Engineer: A tyrosine sits on a helix in the middle of this site, between a leucine and an arginine. What is the target, and what faces it?

Analyst: The target is a transcriptional repressor, or one domain of it, from unclassified Elusimicrobiota. A minibinder meets it with its first and third helices. Every structure and binding outcome here is a computational estimate, and none has been measured.

Engineer: Here is the target sequence: MKTREEIQGVFKAKQVPLTHQRLAVYEELSKRKDHPSAEALYEALKKSYPSLSLATVYKTLQTLHDMGMVSRVPSPIAQARYDACMDVHHHAVCVSCGKISDVFDPKLDAVAVPSLPGFEIAGHSVHFHGRCAKCAKANGSKAS

Here is the starting binder: SDRYYKYETIQELVKRIQELLRKFKLNKDLRKKGKEIIEEFEKIANGSNMSDEELDALMDRLYDLLEEIEKDLEEEDD

Structure prediction before any mutation:
Amino acid sequence: MKTREEIQGVFKAKQVPLTHQRLAVYEELSKRKDHPSAEALYEALKKSYPSLSLATVYKTLQTLHDMGMVSRVPSPIAQARYDACMDVHHHAVCVSCGKISDVFDPKLDAVAVPSLPGFEIAGHSVHFHGRCAKCAKANGSKAS
Amino acid sequence: SDRYYKYETIQELVKRIQELLRKFKLNKDLRKKGKEIIEEFEKIANGSNMSDEELDALMDRLYDLLEEIEKDLEEEDD
């Protein structure tokens, strides 16, 4: 997790003003491992930052993405989810509740991508779909 | 300036505005603005190729509309 001085350094290098609201959004996202939506970030912060708008959260996430500090997590479920971890990793998504888990596996990092005529492949990510243990129990998996 | 990320953000904002239009009784002007922006987005989704300037303008309009909706929802209308 970056220190505030490191965060200030990145913003200064990119010539982007570091406001209190931008810092708050980044720090809240960085603390979390549950891959929140923009709305979840807004709800977590609005009590401490009453003038914060949801539009400002989206604008801040765009700015942070442009600076290489945030990524969007692929999800088959409605709302986009966000991640401040920029290390190479992968995700597993519960299709019932939307829980996203980080997957760190060097074998997945090293998966060879195929040669594709007419296409320069730049990279890959692995995305798993399934059910978390909680949702698997709740949906009557015991019946089998 | 990642055009793919901008396009995905536009998709997200459109979905959010559509949800707000369904969930809340917004005033007439906001509903009209919402419908117009959604129609404009659908032209892109049907294969229209937008310039970077057009994408940025659409994003700004979506941010502005979302802010207007939030302000309207914060006011207690009788």

Mutations are always in the binder, and the partners we name are the target's. Each mutant is compared with the template, the best design so far. What about Leu13 to Ala and Glu19 to Met?

Analyst: Leu13 rests on that tyrosine, Tyr58, while Glu19 has no regular partner. Computed binding goes down sharply, and no reliable complex emerges. Alanine probably leaves the ring poorly covered.

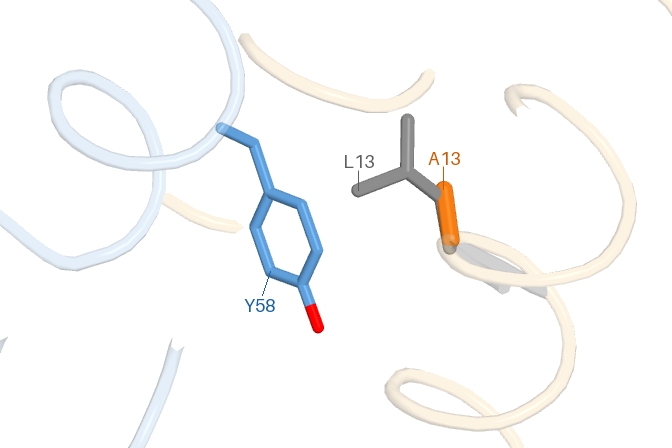
Leu13 to Ala beside Tyr58, overlaid on the template pose, with old side chains gray, new ones orange and target residues blue. Throughout, dashed lines are the polar contacts of just the one model drawn; the text follows the consensus of the predictions, so the two can differ.

Engineer: Lys15 to Glu and Arg16 to Gly?

Analyst: Lys15 grazes Ala78; Arg16 contacts Leu54 and forms a salt bridge with Glu39. Predicted binding is far weaker, with the pose uncertain. Glycine cannot pair with Glu39 and may also loosen the helix.

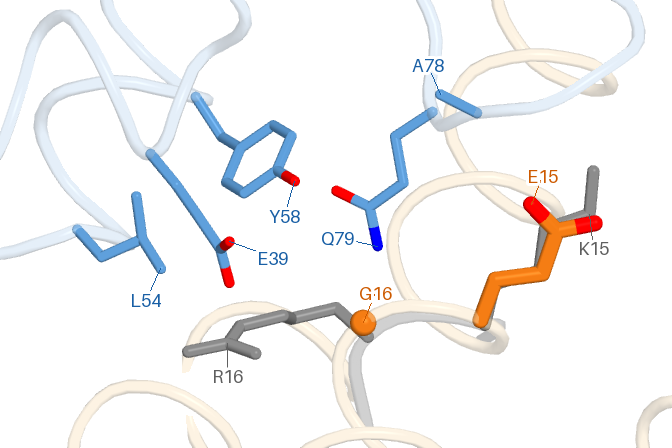
Arg16 to Gly and Lys15 to Glu near Glu39, Leu54 and Ala78.

Engineer: Ser1 to Gly, Asp2 to Pro, Leu13 to Arg and Glu67 to Lys?

Analyst: Ser1 is free, Asp2 brushes His65, Leu13 covers Tyr58, and Glu67 hydrogen-bonds to Ser53. The set is predicted to be very damaging and gives no dependable pose. Burying a charge at 13 is one plausible cost.

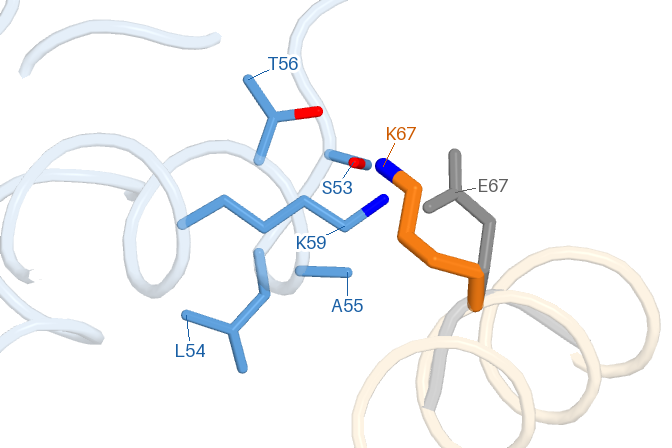
Glu67 to Lys near Ser53 and Lys59, on the template pose.

Engineer: Ser1 to Asn, Asp2 to Glu, Glu12 to Gln and Glu70 to Ala?

Analyst: Beyond those terminal residues, Glu12 touches Tyr58, Gln79 and Ala80, hydrogen-bonding to the Ala80 backbone. Glu70 lies against Ser53 and Leu54, bonding to the Leu54 backbone. This is expected to be a much weaker binder, with no clear placement. Alanine's side chain cannot make Glu70's bond, which may matter.

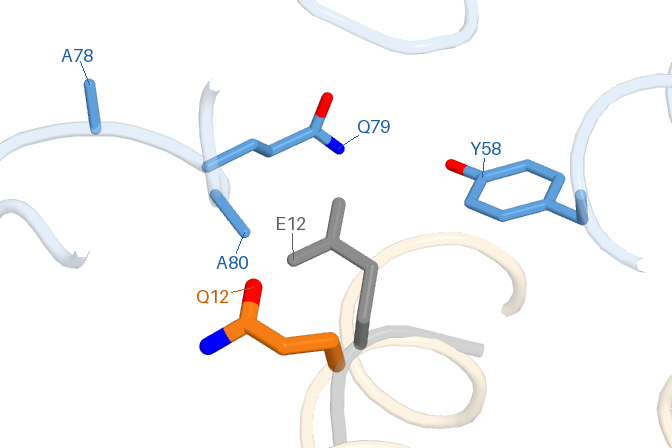
Glu12 to Gln beside Tyr58, Gln79 and Ala80.

Engineer: On the third helix, Leu66 to Met, Glu70 to Val and Glu74 to Val?

Analyst: Leu66 nestles against Leu54, Ala55 and Tyr58, Glu70 holds the Leu54 backbone, and Glu74 skims Tyr42. The combination is computed to be highly unfavorable, leaving the complex unresolved. Losing Glu70's hydrogen bond is again a suspect.

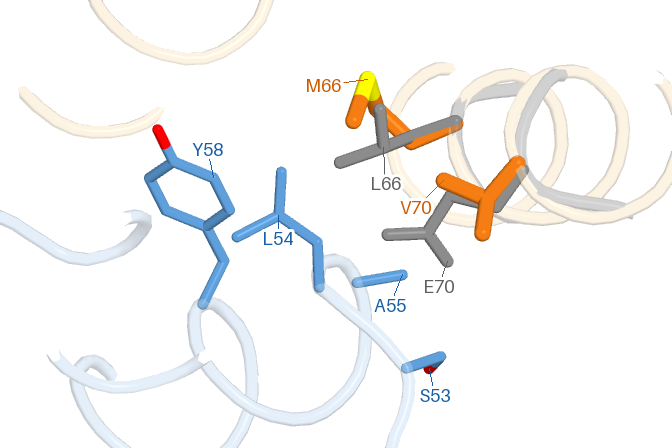
Leu66 to Met and Glu70 to Val near Ser53, Leu54 and Ala55, on the template pose.

Engineer: Tyr5 to Phe and Leu13 to Ile?

Analyst: Tyr5 lies against Gln62, His65 and Arg72, with a backbone hydrogen bond to Arg72; Leu13 meets Tyr58. Computed binding goes up, and this becomes the template. Phe5 keeps those contacts and adds Tyr82, while Ile13 stays on Tyr58. Without the hydroxyl, the ring may settle more snugly, though either mutation could be responsible.

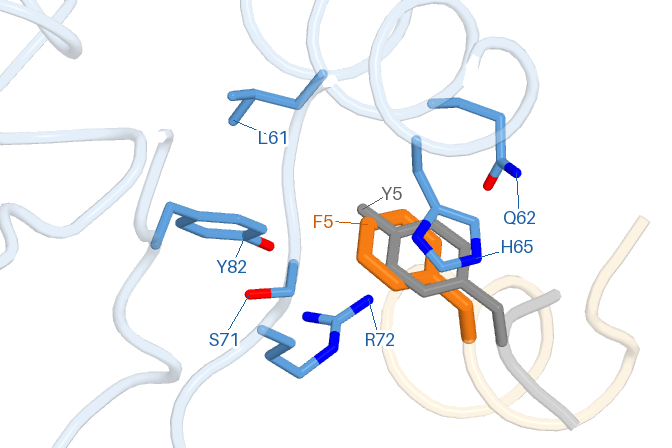
Tyr5 to Phe among Gln62, His65, Arg72 and Tyr82.

Engineer: Phe5 to Thr, Lys6 to Ser, Arg16 to Phe and Glu67 to Trp?

Analyst: Phe5 fills that pocket, Lys6 just reaches Gln62, Arg16 now contacts only Leu54, and Glu67 meets Ser53 and Ala55. Predicted binding is much weaker, and no convincing pose appears. Threonine is probably too small to replace the ring.

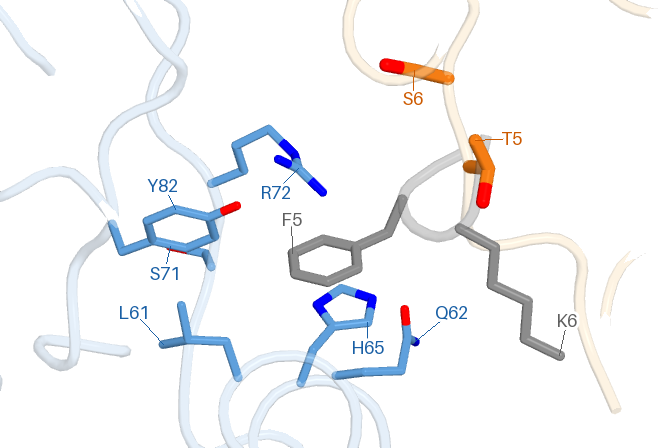
Phe5 to Thr and Lys6 to Ser near Gln62, His65 and Arg72, on the template pose.

Engineer: Lys6 to Glu and Tyr63 to Trp?

Analyst: Lys6 is at the edge of Gln62, and Tyr63 leans on Tyr58 and Lys59. Computed binding drops steeply, without a trustworthy complex. Glutamate might repel the target's Asp66, or tryptophan might crowd the interface.

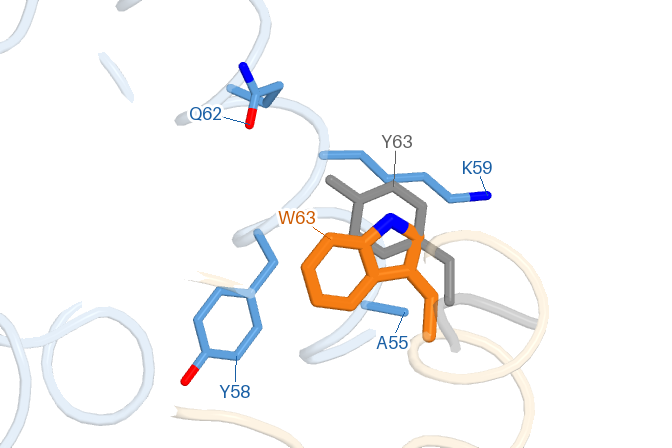
Tyr63 to Trp beside Tyr58 and Lys59.

Engineer: Lys6 to Arg, Glu8 to Asp and Glu12 to Leu?

Analyst: Lys6 grazes Gln62, Glu8 pairs with Arg72, and Glu12 contacts Tyr58 and Ala80, including its backbone. The trio is predicted to be advantageous and carries forward. Arg6 lies against Gln62 and gains a salt bridge with Asp66, while Asp8 keeps the Arg72 pairing. Leu12 gives up the hydrogen bond but retains both neighbors. The added charge pair and a nonpolar side chain on Tyr58 may both help.

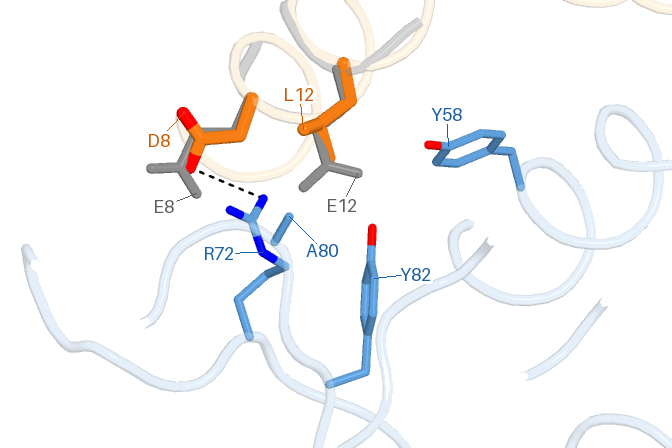
Glu12 to Leu and Glu8 to Asp near Tyr58, Arg72 and Ala80.

Engineer: Asp2 to Gln and Asp8 to Tyr?

Analyst: Asp2 rests on His65, and Asp8 pairs with Arg72. Predicted binding is weaker, so the template stays. Gln2 only skims His65 and Asp66. Tyr8 contacts Arg72 and Ala80 and hydrogen-bonds to the Ala80 backbone, but that apparently doesn't repay the lost salt bridge.

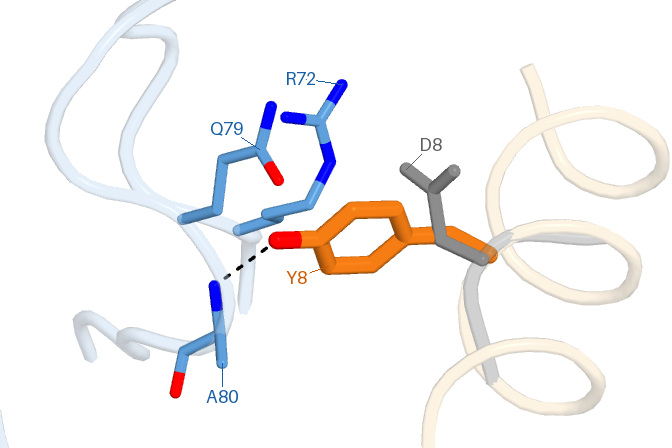
Asp8 to Tyr beside Arg72 and Ala80.

Engineer: Asp2 to Gln again, with Gln11 to Arg, Arg16 to Lys and Leu73 to Val?

Analyst: Asp2 meets His65 and Arg16 meets Leu54; the other two have no lasting partners. This is expected to be a stronger binder and becomes the template. Gln2 stays on His65, and Arg11 and Val73 remain off the interface. Lys16 keeps Leu54 and restores the Glu39 salt bridge, while binder Glu70 gains contact with Ser53 and a bond to the Ala55 backbone. Those polar links may explain the gain, though no mutation is isolated.

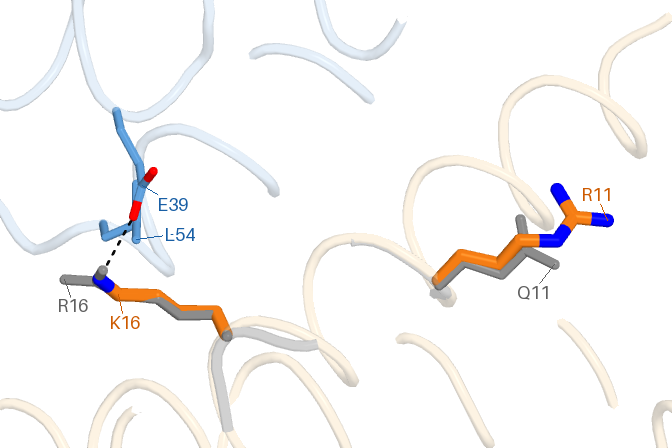
Arg16 to Lys and Gln11 to Arg, with Glu39 and Leu54.

Engineer: Asp8 to Met, Leu12 to Ile, Lys16 to Glu and Glu67 to Asp?

Analyst: Asp8 pairs with Arg72 and Lys16 with Glu39. Leu12 covers Tyr58 and Ala80, and Glu67 touches Ser53. Computed binding goes far down, and the placement is unclear. Two salt bridges become impossible, and Glu16 would likely repel Glu39.

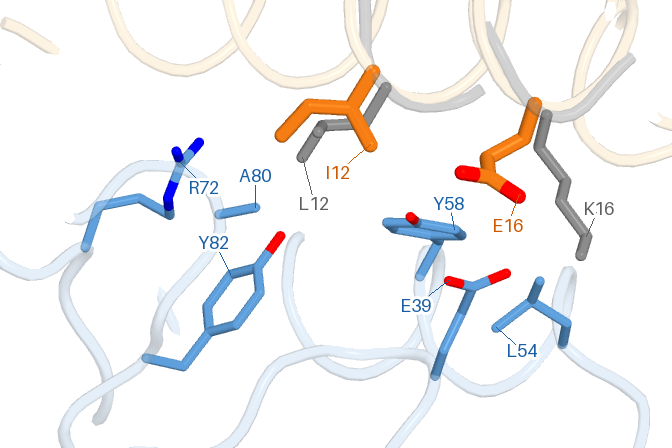
Lys16 to Glu and Leu12 to Ile near Glu39, Tyr58 and Ala80, on the template pose.

Engineer: Ser1 to Asp, Phe5 to Leu, Arg6 to Lys and Leu66 to Glu?

Analyst: Ser1 brushes His65, Phe5's pocket now includes Leu61, Arg6 pairs with Asp66, and Leu66 sits on Leu54 and Ala55. The mutant is computed to be strongly unfavorable, with no settled pose. A charge on that nonpolar patch could be costly, as could losing the ring.

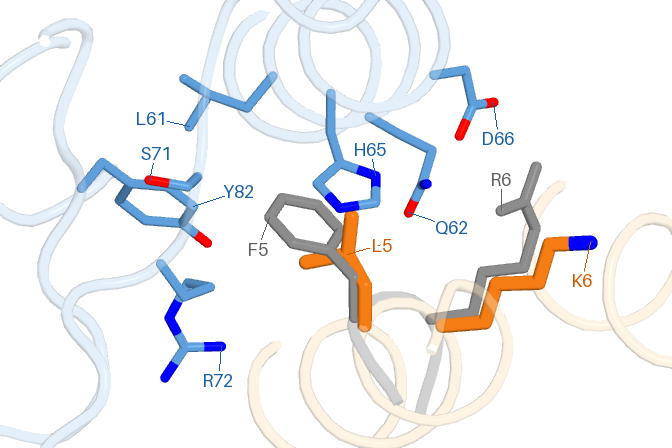
Phe5 to Leu and Arg6 to Lys near Leu61, His65 and Asp66, on the template pose.

Engineer: Lys16 to Gln, Met59 to Tyr and Glu74 to Leu?

Analyst: Lys16 bridges to Glu39, Met59 contacts Gln62, and Glu74 skims Tyr42. A far weaker binder is expected, its position undetermined. Neutral glutamine forfeits the charge pair, and tyrosine may be too bulky at 59.

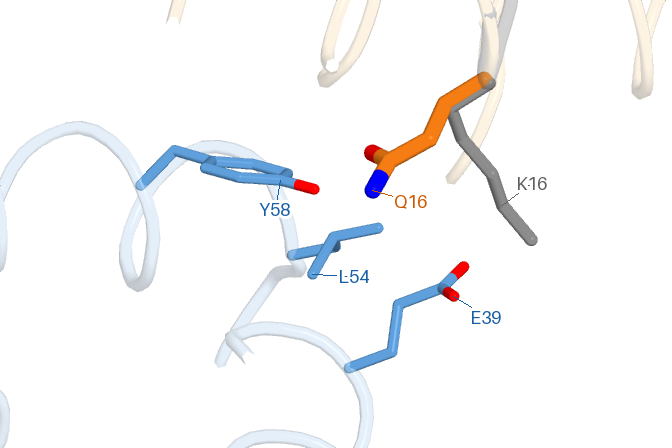
Lys16 to Gln beside Glu39 and Leu54, on the template pose.

Engineer: Thr9 to Phe, Leu12 to Trp, Tyr63 to Met and Glu74 to Tyr?

Analyst: Thr9 lightly touches Tyr58, Gln62, Arg72 and Tyr82. Leu12 and Tyr63 flank Tyr58, and Glu74 is near Tyr42. These are predicted to be severely damaging, yielding no credible complex. Large rings at 9 and 12 may overfill the center.

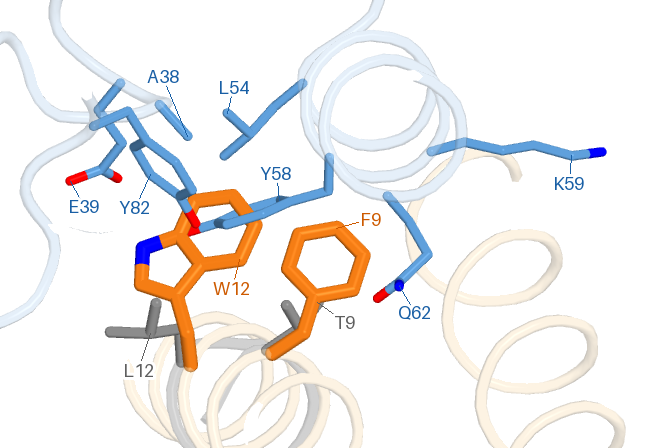
Leu12 to Trp and Thr9 to Phe around Tyr58, Gln62 and Tyr82, on the template pose.

Engineer: Lys16 to Ser, Met59 to Lys, Glu70 to Ser and Glu74 to Met?

Analyst: Lys16 holds Glu39, Met59 meets Gln62, Glu70 bonds to the Leu54 and Ala55 backbone, and Glu74 grazes Tyr42. Predicted binding weakens greatly, and the pose is doubtful. Serines are probably too short for either polar link.

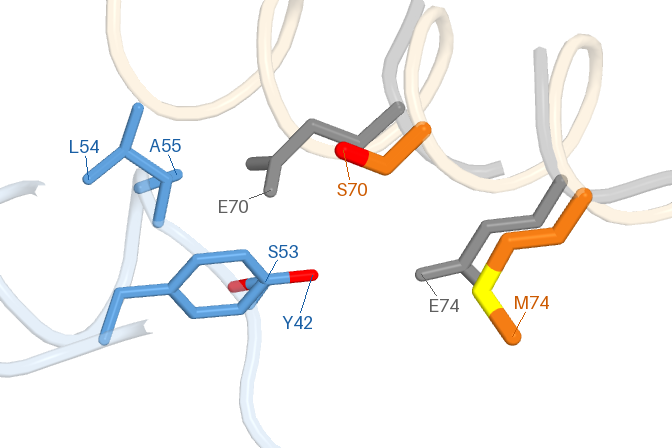
Glu70 to Ser and Glu74 to Met near Tyr42, Leu54 and Ala55, on the template pose.

Engineer: Leu12 to Asp, Tyr63 to Leu and Leu66 to Gln?

Analyst: Leu12 contacts Tyr58 and Ala80, Tyr63 contacts Tyr58 and Lys59, and Leu66 contacts Leu54 and Ala55. Computed binding falls heavily, and the binder shifts. Asp12 pairs with Arg72 and bonds to the Ala80 backbone, Leu63 moves onto Leu54, Ala55 and Tyr58, and Gln66 hydrogen-bonds to Glu39. Binder Lys16 loses both partners. The new polar links seem a poor trade for the earlier packing.

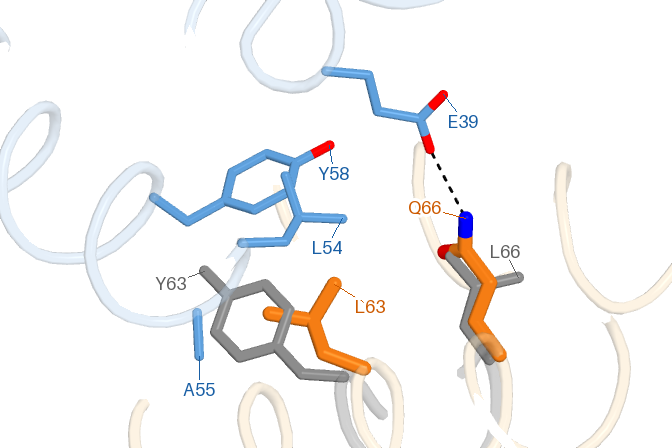
Tyr63 to Leu and Leu66 to Gln near Glu39, Leu54 and Tyr58, with the old binder on the new pose.

Engineer: Arg6 to Glu, Leu12 to Ile, Tyr63 to Leu and Leu66 to Phe?

Analyst: Arg6 pairs with Asp66, and the other three line the surface from Leu54 to Tyr58. Predicted binding is far weaker, with no firm pose. Glu6 would face a like charge, and the reshaped nonpolar side chains may fit badly.

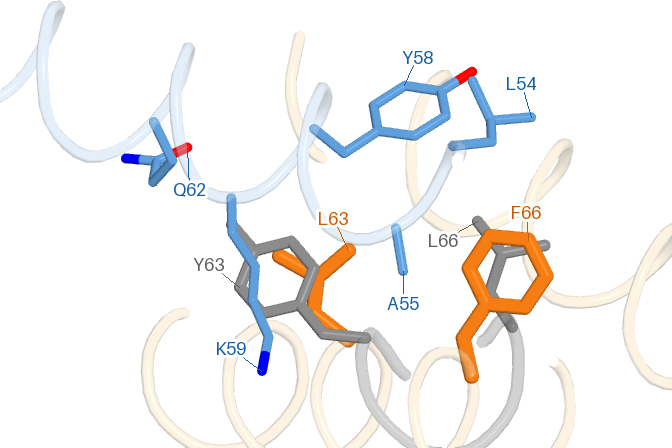
Tyr63 to Leu and Leu66 to Phe near Leu54, Ala55 and Tyr58.

Engineer: Which design comes out best?

Analyst: The template that gained Lys16, which combines all three retained sets of mutations. Its interface is confidently modelled, and its predicted binding is far stronger than the start's. Its sequence is: SQRYFRYDTIRLIVKKIQELLRKFKLNKDLRKKGKEIIEEFEKIANGSNMSDEELDALMDRLYDLLEEIEKDVEEEDD

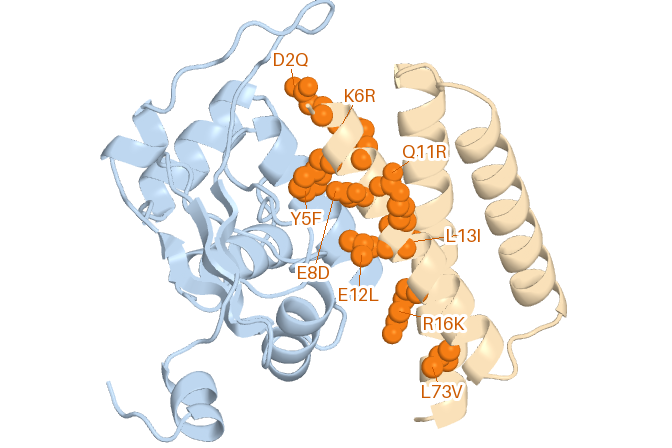
The final complex, with the target pale blue, the binder pale orange and changed side chains as orange spheres.

Engineer: What does this target want from a binder?

Analyst: The predictions favor a nonpolar center: Leu12, Ile13 and Tyr63 around the target's Tyr58, Leu66 on Leu54 and Ala55, and Phe5 between Leu61, His65, Arg72 and Tyr82. Around it they favor matched charges, with Arg6 facing Asp66, Asp8 facing Arg72 and Lys16 facing Glu39, plus Glu70 bonding to the Leu54 and Ala55 backbone. They disfavor removing or reversing those charges, adding charge or bulk to the center, and shrinking positions 5 or 13. Since mutations always come in groups, each single preference remains an inference.